Target, BolA-like protein 3 from ticks (Ixodoidea): MSTMSRILTGFISRFQAFRFLSHEALETNGEKSLASILQQKFPEASNIQVKDISGGCGAMYEVYVQSSIFRNLPRVQQHRLVNEALKTEIQDMHGIRIATAVPDK

Starting nanobody, numbered sequentially rather than by an antibody scheme: ELQLVESGGGLVQAGGSLTVSCAASGFTSKVLFEHWSRQAPGKERELVATIFSSGDAIYADTVKGRFTISRDNAKNTLYLQMNSLKPEDTAMYYCARIGSGSSTGLYWGQGTQVTVSG

This is the structural model for those sequences.
């Protein structure tokens, strides 16, 4: 298993475990807002996940976007598209971690 | 109310050139980026080119060096100049606009067909 696969798997697992612990407390308003923005701007995305990694303060987020529109793009350009889609929201953050993927055919 | 209308598609010989355009109307949000995507029969839709609000552009590896995306802000129109066309460029071409502000997402029109023969 590649280092990228292990990192992505760990990110998704932690996010899924966090959501499982409490339905009403799974997502902050910030997480919901970012996920909604990403879904609107990437309607082809097959998977979008957002996690506040700053203890709910909204200062740092991890985001994951899986979309077929990323096919034939280098990874850095896939990340640029996500970054530009969240350009206004990122200005209010200390940091963001972006992961992208292309779904299997 | 909100409309993106693609035009300029047609039949062209391999090695030829064609420009497709996308006229936008009814939009009030600031534009973050615009892109062209394409879909051939039996294939998934793929991104072709993106132009950001800064004026920077990015391209899919399959069209880099042959296609140029540009925007005329006065006409609110997006263009894709396609040179050195190949049969594998045959597809329905769609423009899209991604805006800032509340609830603005991705919009695209009905598409314009580009067919490359030879």
């Amino acid at each position: 298993m590649s280092t990228m696969s292990r990192i992505l798997t760990g990110f998704i697992s932690r996010f899924q475990a966090f959501r499982f612990l409490s339905h009403e407390a799974l997502e902050t308003n910030g997480e919901k807002s970012l996920a909604s923005i990403l879904q609107q701007k990437f309607p082809e995305a097959s998977n979008i996940q957002v996690k506040d990694i700053s203890g709910g303060c909204g200062a740092m987020y991890e985001v994951y976007v899986q979309s077929s529109i990323f096919r034939n793009l280098p990874r850095v350009q896939q990340h640029r598209l996500v970054n530009e889609a969240l350009k206004t929201e990122i200005q209010d953050m200390h940091g963001i971690r972006i992961a992208t993927a292309v779904p299997d055919k | 109310e909100l409309q993106l209308v693609e035009s300029g598609g047609g039949l062209v010989q391999a090695g030829g050139s064609l420009t497709v355009s996308c006229a936008a109307s009814g939009f009030t949000s600031k534009v973050l980026f615009e892109h062209w995507s394409r879909q051939a029969p039996g294939k998934e839709r793929e991104l072709v080119a993106t132009i950001f609000s800064s004026g920077d552009a990015i391209y899919a590896d399959t069209v880099k060096g042959r296609f140029t995306i540009s925007r005329d802000n006065a006409k609110n129109t997006l263009y894709l100049q396609m040179n050195s066309l190949k049969p594998e460029d045959t597809a329905m071409y769609y423009c899209a606009r991604i805006g800032s502000g509340s609830s603005t997402g991705l919009y695209w029109g009905q598409g314009t067909q580009v067919t490359v023969s030879g």

All structures and effects described here were computed, not measured experimentally.

## Step 1: Leu32Met

Replacing binder Leu32 with methionine made predicted affinity fall sharply. The leucine, in CDR1, had rested against Ala85 on a target helix, whereas the variant could not be placed reliably on the target. A longer, more flexible chain may fit that small residue less well than branched leucine.

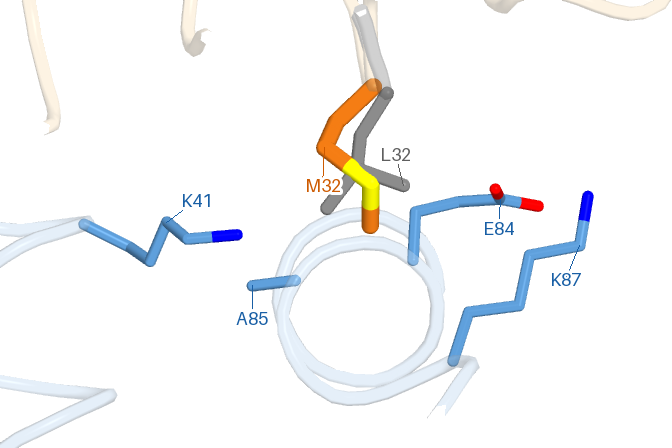
Leu32Met, with the old side chain in gray, the new one in orange, and target Lys41, Glu84, Ala85 and Lys87 in blue. In every panel, a dashed line is a polar contact in that particular model; the discussion ignores those that don't recur across predictions.

## Step 2: Ser54Trp

With Ser54Trp in CDR2, predicted affinity fell far below that of the starting design. The serine had only grazed target Arg80, and the variant had no dependable binding mode. Since little contact was there to lose, the bulk of the indole ring was the likelier problem.

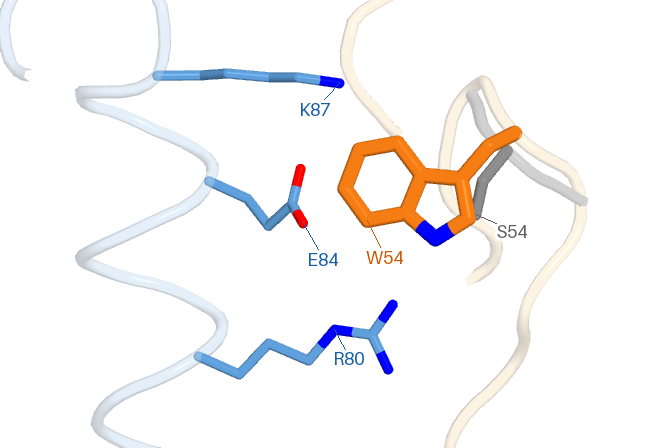
Ser54Trp beside target Arg80, Glu84 and Lys87.

## Step 3: Ala57Thr, Ser102Pro, Leu106Tyr

Together, Ala57Thr, Ser102Pro and Leu106Tyr left predicted affinity essentially unchanged, and the starting design was retained. Binder position 57 made no stable contact in either form, while Pro102 just reached target Gln40. Tyr106 lay against target Lys41 and Pro43 but lacked the leucine's backbone hydrogen bond to Gln40, so gains and losses may have cancelled.

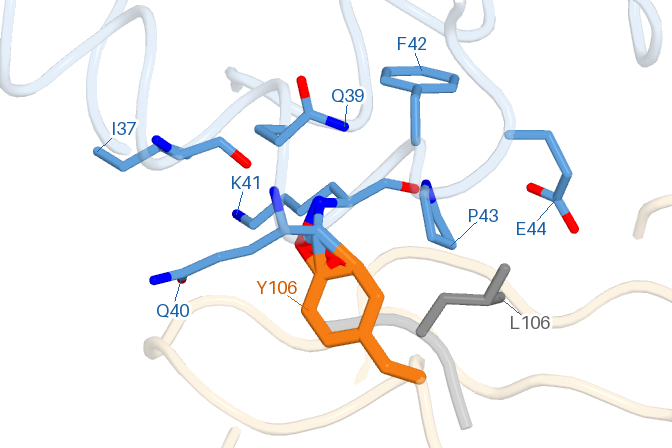
Leu106Tyr with target Gln40, Lys41, Pro43 and their neighbors.

## Step 4: Phe52Tyr, Asp56Ala

The CDR2 replacements Phe52Tyr and Asp56Ala brought a large fall in predicted affinity. Binder Phe52 had covered target Arg80, Leu81 and Glu84, and Asp56 had formed a salt bridge with Arg80. No reliable complex emerged for the variant. Adding a hydroxyl to a packed ring, removing the charge pair, or both could have been responsible.

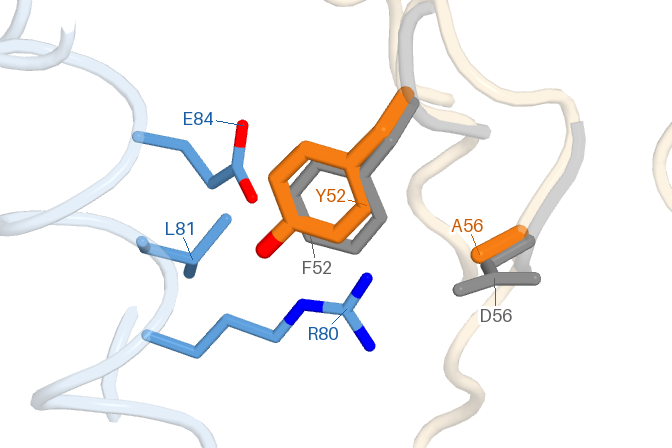
Phe52Tyr and Asp56Ala near target Arg80, Leu81 and Glu84.

## Step 5: Leu32Tyr, Tyr59Ile, Ile98Asn

When Leu32Tyr, Tyr59Ile and Ile98Asn were combined, predicted affinity fell steeply. Binder Leu32 and Ile98 had leaned on target Ala85 and Lys41, respectively, while Tyr59 only brushed target Leu73. The variant's placement was uncertain. Polar asparagine may be a poor substitute for isoleucine against the hydrocarbon part of a lysine, although its effect was not isolated.

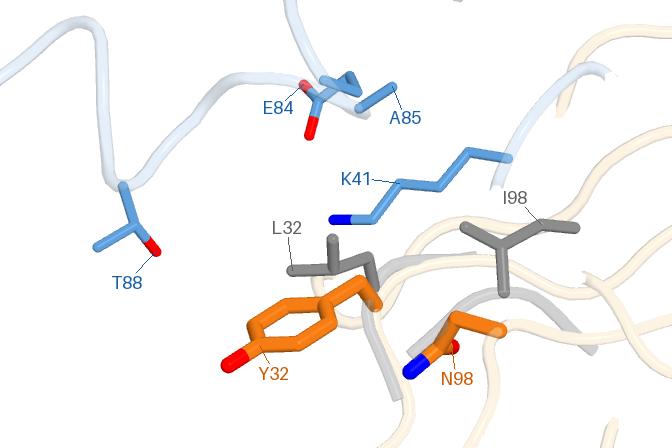
Leu32Tyr and Ile98Asn with target Lys41, Glu84, Ala85 and Thr88.

## Step 6: Thr50Ala, Phe52Tyr, Ser100Gly

Thr50Ala, Phe52Tyr and Ser100Gly lowered predicted affinity greatly. Binder Thr50 and Phe52 had both contacted target Leu81, and Ser100 had lightly touched target Lys41. The new contacts could not be established. Phe52Tyr had now appeared in two large falls, which cast suspicion on the added hydroxyl, but reduced packing from alanine or a looser CDR3 from glycine could also have contributed.

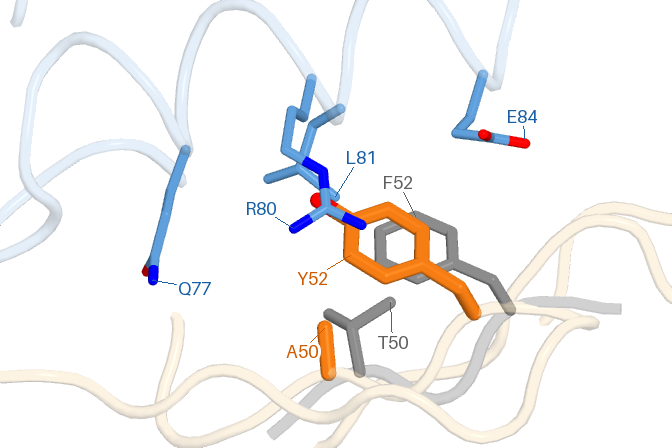
Phe52Tyr and Thr50Ala near target Gln77, Arg80, Leu81 and Glu84.

## Step 7: Asp56Glu, Tyr59Leu, Leu106Met

After Asp56Glu, Tyr59Leu and Leu106Met, predicted affinity fell. Binder Glu56 kept the salt bridge to target Arg80 but no longer packed against it, and nearby binder Ile58 lost contact with target Leu81. Leu59 and Met106 reproduced their predecessors' contacts. The longer acid may therefore have preserved the charge pair while loosening the fit of CDR2.

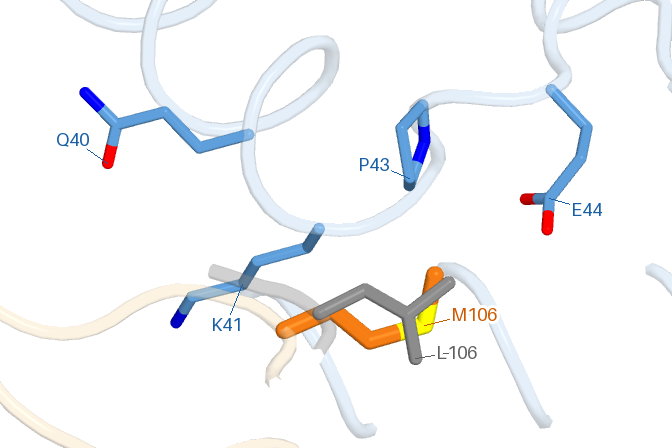
Leu106Met beside target Gln40, Lys41, Pro43 and Glu44.

## Step 8: Ser53Val, Ile58Val, Ser100Thr

The combination of Ser53Val, Ile58Val and Ser100Thr sent predicted affinity sharply down. Binder Ile58 had sat against target Gln77 and Leu81, whereas the serines only skimmed target Lys87 and Lys41. The variant gave no trustworthy complex. Shortening the isoleucine may have weakened hydrophobic packing, or the branched residues replacing serine may have strained their loops.

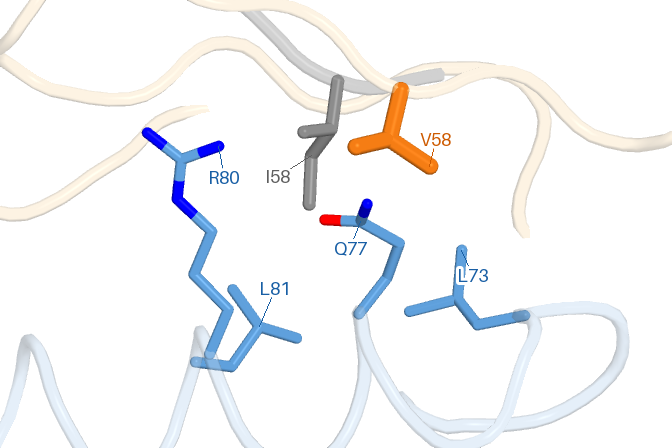
Ile58Val with target Leu73, Gln77, Arg80 and Leu81.

## Step 9: Phe33Lys, Thr50Met, Gly99Asp

Phe33Lys, Thr50Met and Gly99Asp produced a large fall in predicted affinity. Binder Phe33 had spanned target Leu81, Glu84 and Ala85, Thr50 had shared the Leu81 contact, and the Gly99 backbone had hydrogen-bonded to target Lys41. The variant found no well-defined position. Putting a charge in place of an aromatic ring on a largely nonpolar patch was one plausible cause.

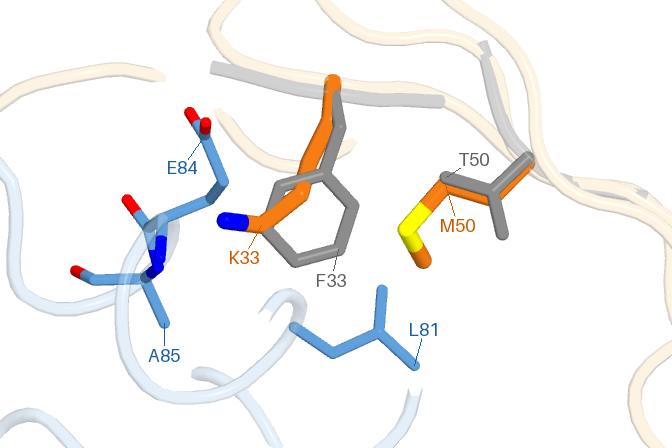
Phe33Lys and Thr50Met near target Leu81, Glu84 and Ala85.

## Step 10: Ile98Tyr

On its own, Ile98Tyr made predicted affinity fall steeply. This CDR3 isoleucine had packed against target Lys41, and with tyrosine the complex could no longer be modelled with confidence. The site may need a compact aliphatic side chain and have little room for a phenol ring.

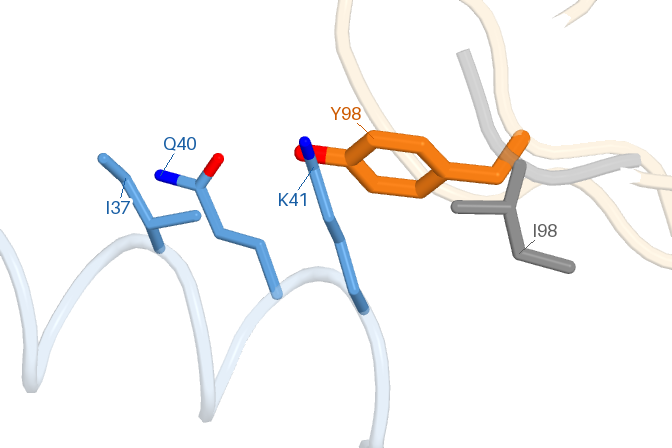
Ile98Tyr beside target Ile37, Gln40 and Lys41.

## Step 11: Ile98Tyr, Ser103Tyr

Pairing Ile98Tyr with Ser103Tyr lowered predicted affinity sharply, leaving the starting nanobody as the best design so far. Binder Ser103 had made only glancing contact with target Gln40, and the variant's binding mode was unresolved. Ile98Tyr alone had sufficed for a large fall, and the second tyrosine did not rescue it.

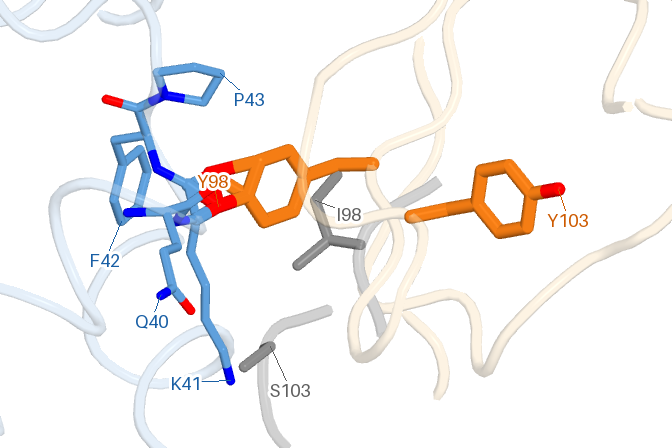
Ile98Tyr and Ser103Tyr with target Gln40, Lys41, Phe42 and Pro43.

## Step 12: Ser54Asp

With Ser54Asp, predicted affinity rose, and the variant became the best design so far. Like the serine, the aspartate only grazed target Arg80, so the contacts did not explain the gain. Attraction to the arginine was conceivable, but no salt bridge appeared, and the result did not establish a need for negative charge.

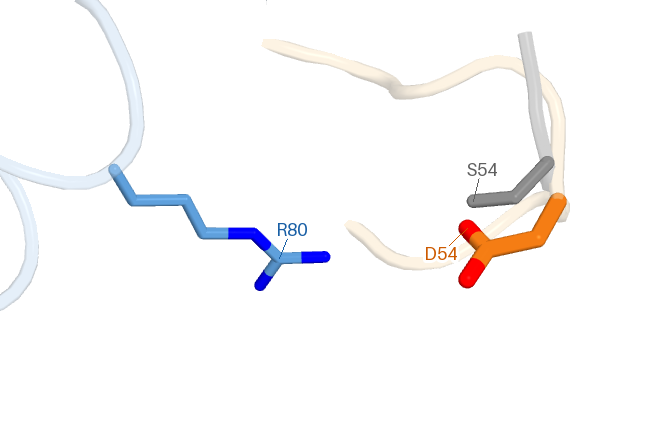
Ser54Asp near target Arg80.

## Step 13: Ser102Pro, Gly105Pro, Leu106Ala

Adding Ser102Pro, Gly105Pro and Leu106Ala to the Asp54 design raised predicted affinity, and all three were carried forward. Binder Pro102 settled against target Ile37, where serine had made no stable contact, while position 105 still just brushed target Gln40. Ala106 kept the contact with target Pro43, added packing against Lys41 and made a backbone hydrogen bond to Gln40. The backbones of binder Gly101 and Thr104 also gained hydrogen bonds to target Lys41.

Prolines restrict a backbone, and together with the smaller alanine they may have let CDR3 lie closer to the target helix. Pro102 had not packed against Ile37 in step 3, suggesting that its role depended on the rest of the loop.

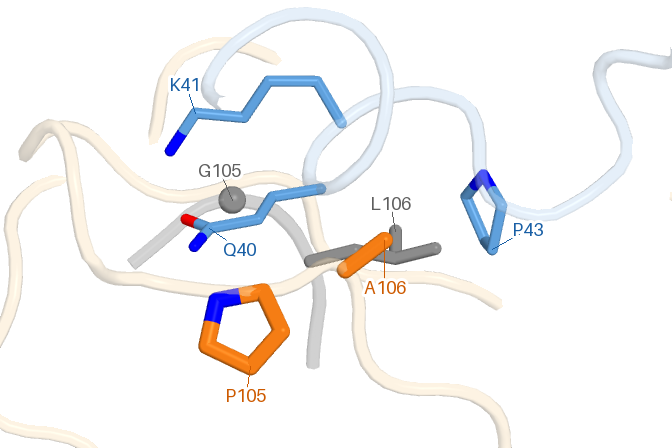
Leu106Ala and Gly105Pro beside target Gln40, Lys41 and Pro43.

## Step 14: Phe52Trp, Pro105Glu

Phe52Trp and Pro105Glu took predicted affinity far below that of the best design so far. Binder Phe52 had fitted against target Arg80, Leu81 and Glu84, while Pro105 scarcely met target Gln40. No convincing complex was obtained. Tryptophan may have been too large for the phenylalanine site, and losing the proline may have relaxed CDR3.

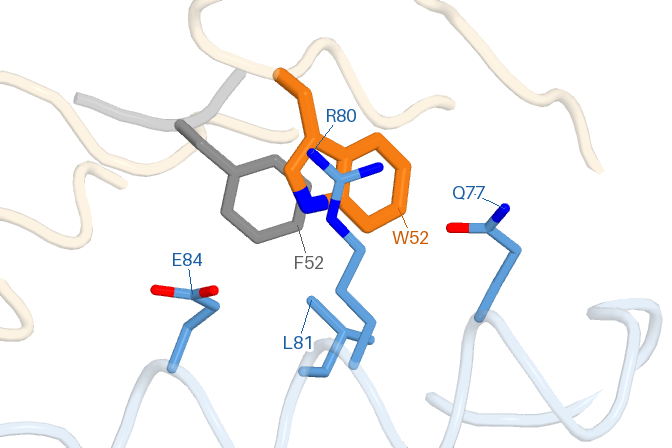
Phe52Trp with target Gln77, Arg80, Leu81 and Glu84.

## Step 15: Leu32Tyr, Ile58Leu, Ala106Phe

With Leu32Tyr, Ile58Leu and Ala106Phe, predicted affinity fell. Binder Tyr32 traded target Ala85 for packing against Lys87 and a hydrogen bond to Thr88, showing that tyrosine could be accommodated. Binder Leu58 kept target Gln77 but lost Leu81. Phe106 made no lasting contact, binder Gly101 and Thr104 lost their bonds to target Lys41, and Pro102 left target Ile37. These losses apparently outweighed the new CDR1 contacts.

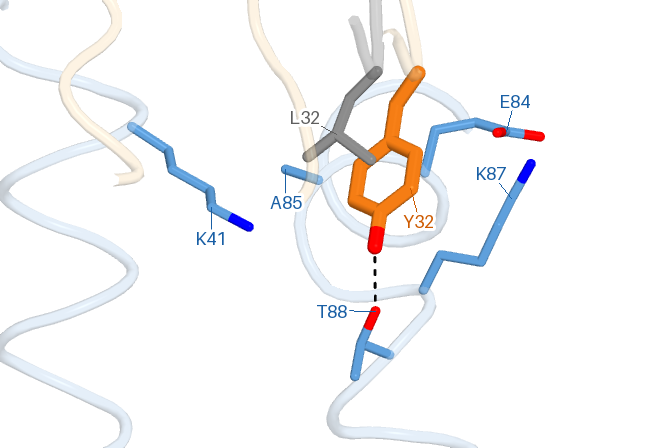
Leu32Tyr near target Glu84, Ala85, Lys87 and Thr88.

## Step 16: Gly101Ser, Thr104Ser, Ala106Tyr

The CDR3 replacements Gly101Ser, Thr104Ser and Ala106Tyr lowered predicted affinity. Neither serine kept its predecessor's backbone bonding to the target, and binder Pro102 came away from target Ile37. Tyr106 still met target Lys41 and Pro43 but lacked the bond to Gln40. New packing by binder Pro105 and a salt bridge from binder Asp54 to target Arg80 did not compensate, suggesting that the loop's earlier arrangement mattered more.

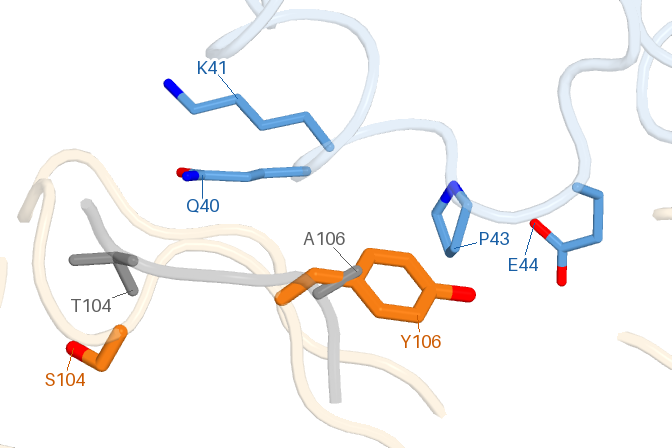
Ala106Tyr and Thr104Ser with target Gln40, Lys41, Pro43 and Glu44.

## Step 17: Thr50Asn, Asp54Lys

When Thr50Asn and Asp54Lys were introduced, predicted affinity rose, and both were kept. Asn50 contacted target Leu81 as threonine had, and Lys54 had no stable partner. Elsewhere, binder Phe33 reached target Phe42 and binder Leu47 gained a backbone hydrogen bond with target Ile69, while binder Trp108 lost target Pro43. A small shift of the whole nanobody may explain the gain, which could not be assigned to either replacement. An acid at position 54 was evidently not required.

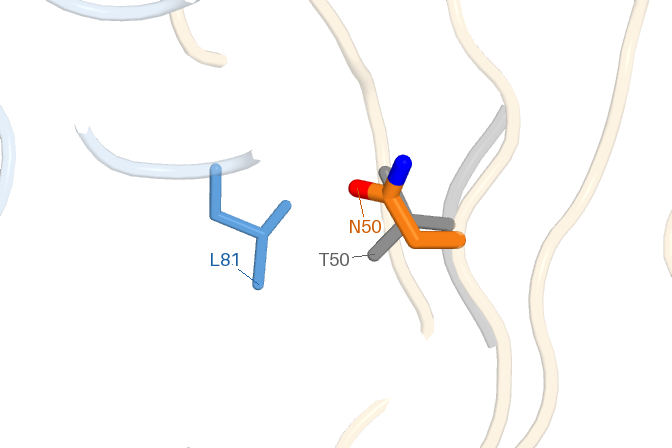
Thr50Asn beside target Leu81.

## Step 18: Phe52Asp, Ile98Glu, Ala106Met

Phe52Asp, Ile98Glu and Ala106Met caused predicted affinity to fall sharply. The replaced residues had engaged both the target helix around Leu81 and the stretch from Gln40 to Pro43, and the variant could not be positioned reliably. Carboxylates are costly to bury, so the nearby target Arg80 and Lys41 probably could not repay the loss of hydrophobic packing.

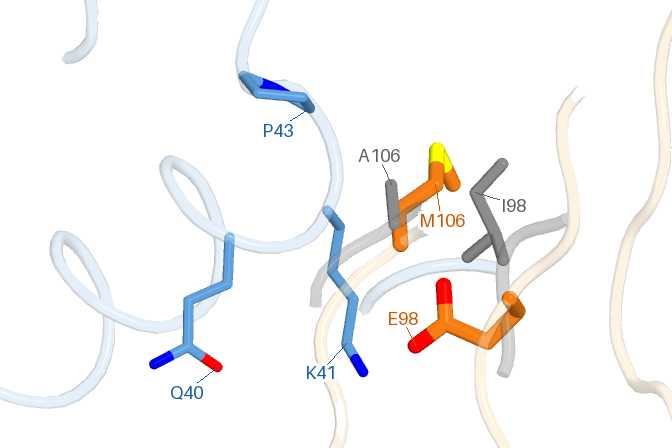
Ala106Met and Ile98Glu near target Gln40, Lys41 and Pro43.

## Step 19: Asn50Pro, Pro102Leu, Ser103His

Following Asn50Pro, Pro102Leu and Ser103His, predicted affinity fell steeply. The new residues met target Leu81, Ile37 and, marginally, Gln40, much as before. Binder Ile58 lost target Leu81, while binder Arg45 gained a salt bridge to target Glu44. These modest changes did not account for so large a fall, though proline, lacking a backbone amide hydrogen, might have disturbed the strand at position 50.

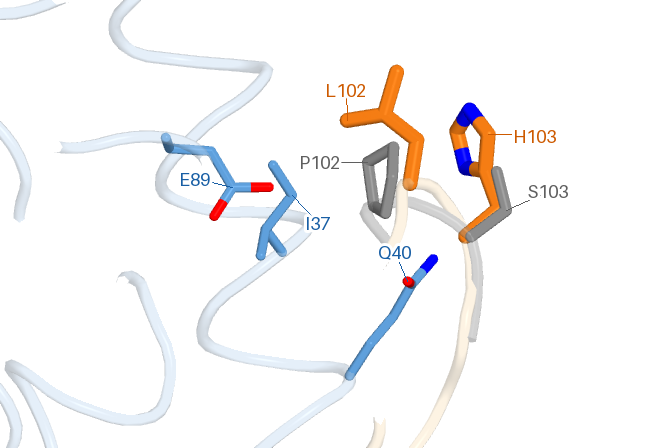
Pro102Leu and Ser103His with target Ile37, Gln40 and Glu89.

## The final design and what the predictions favored

The design from step 17 was the best overall, with a predicted affinity far above that of the starting nanobody. It carried Thr50Asn, Ser54Lys, Ser102Pro, Gly105Pro and Leu106Ala.

Final nanobody: ELQLVESGGGLVQAGGSLTVSCAASGFTSKVLFEHWSRQAPGKERELVANIFSKGDAIYADTVKGRFTISRDNAKNTLYLQMNSLKPEDTAMYYCARIGSGPSTPAYWGQGTQVTVSG

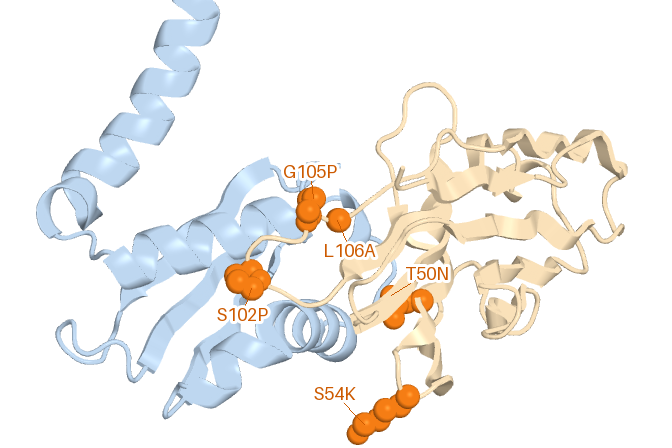
The final complex, with the target in pale blue, the binder in pale orange and side chains that differ from the start as orange spheres.

Against the target helix from Gln77 to Ala85, the predictions favored closely fitted hydrophobic side chains: binder Leu32, Phe33, Phe52 and Ile58. Alongside them, binder Asn50 met target Leu81, and the short acid Asp56 paired with target Arg80. Binder position 54 accepted polar residues of either charge.

Around target Ile37 to Pro43, they favored a CDR3 able to hydrogen-bond through its backbone at Gly99, Gly101, Thr104 and Ala106. The best loop combined aliphatic Ile98, prolines at 102 and 105, and a small side chain at 106. The framework also contributed, with binder Glu44 pairing with target Arg71, binder Glu46 and Asp61 bonding to target Asn72, and binder Leu47 covering target Ile69 and Leu73, although these positions were never varied.

The clearest things to avoid, each tested alone, were methionine at binder position 32, tryptophan at 54 and tyrosine at 98. Less directly, the combined replacements argued against altering Phe52 or Ile58, placing charges at 33, 52 or 98, introducing proline at 50, or putting a bulky residue at 106 once CDR3 lay close to the target.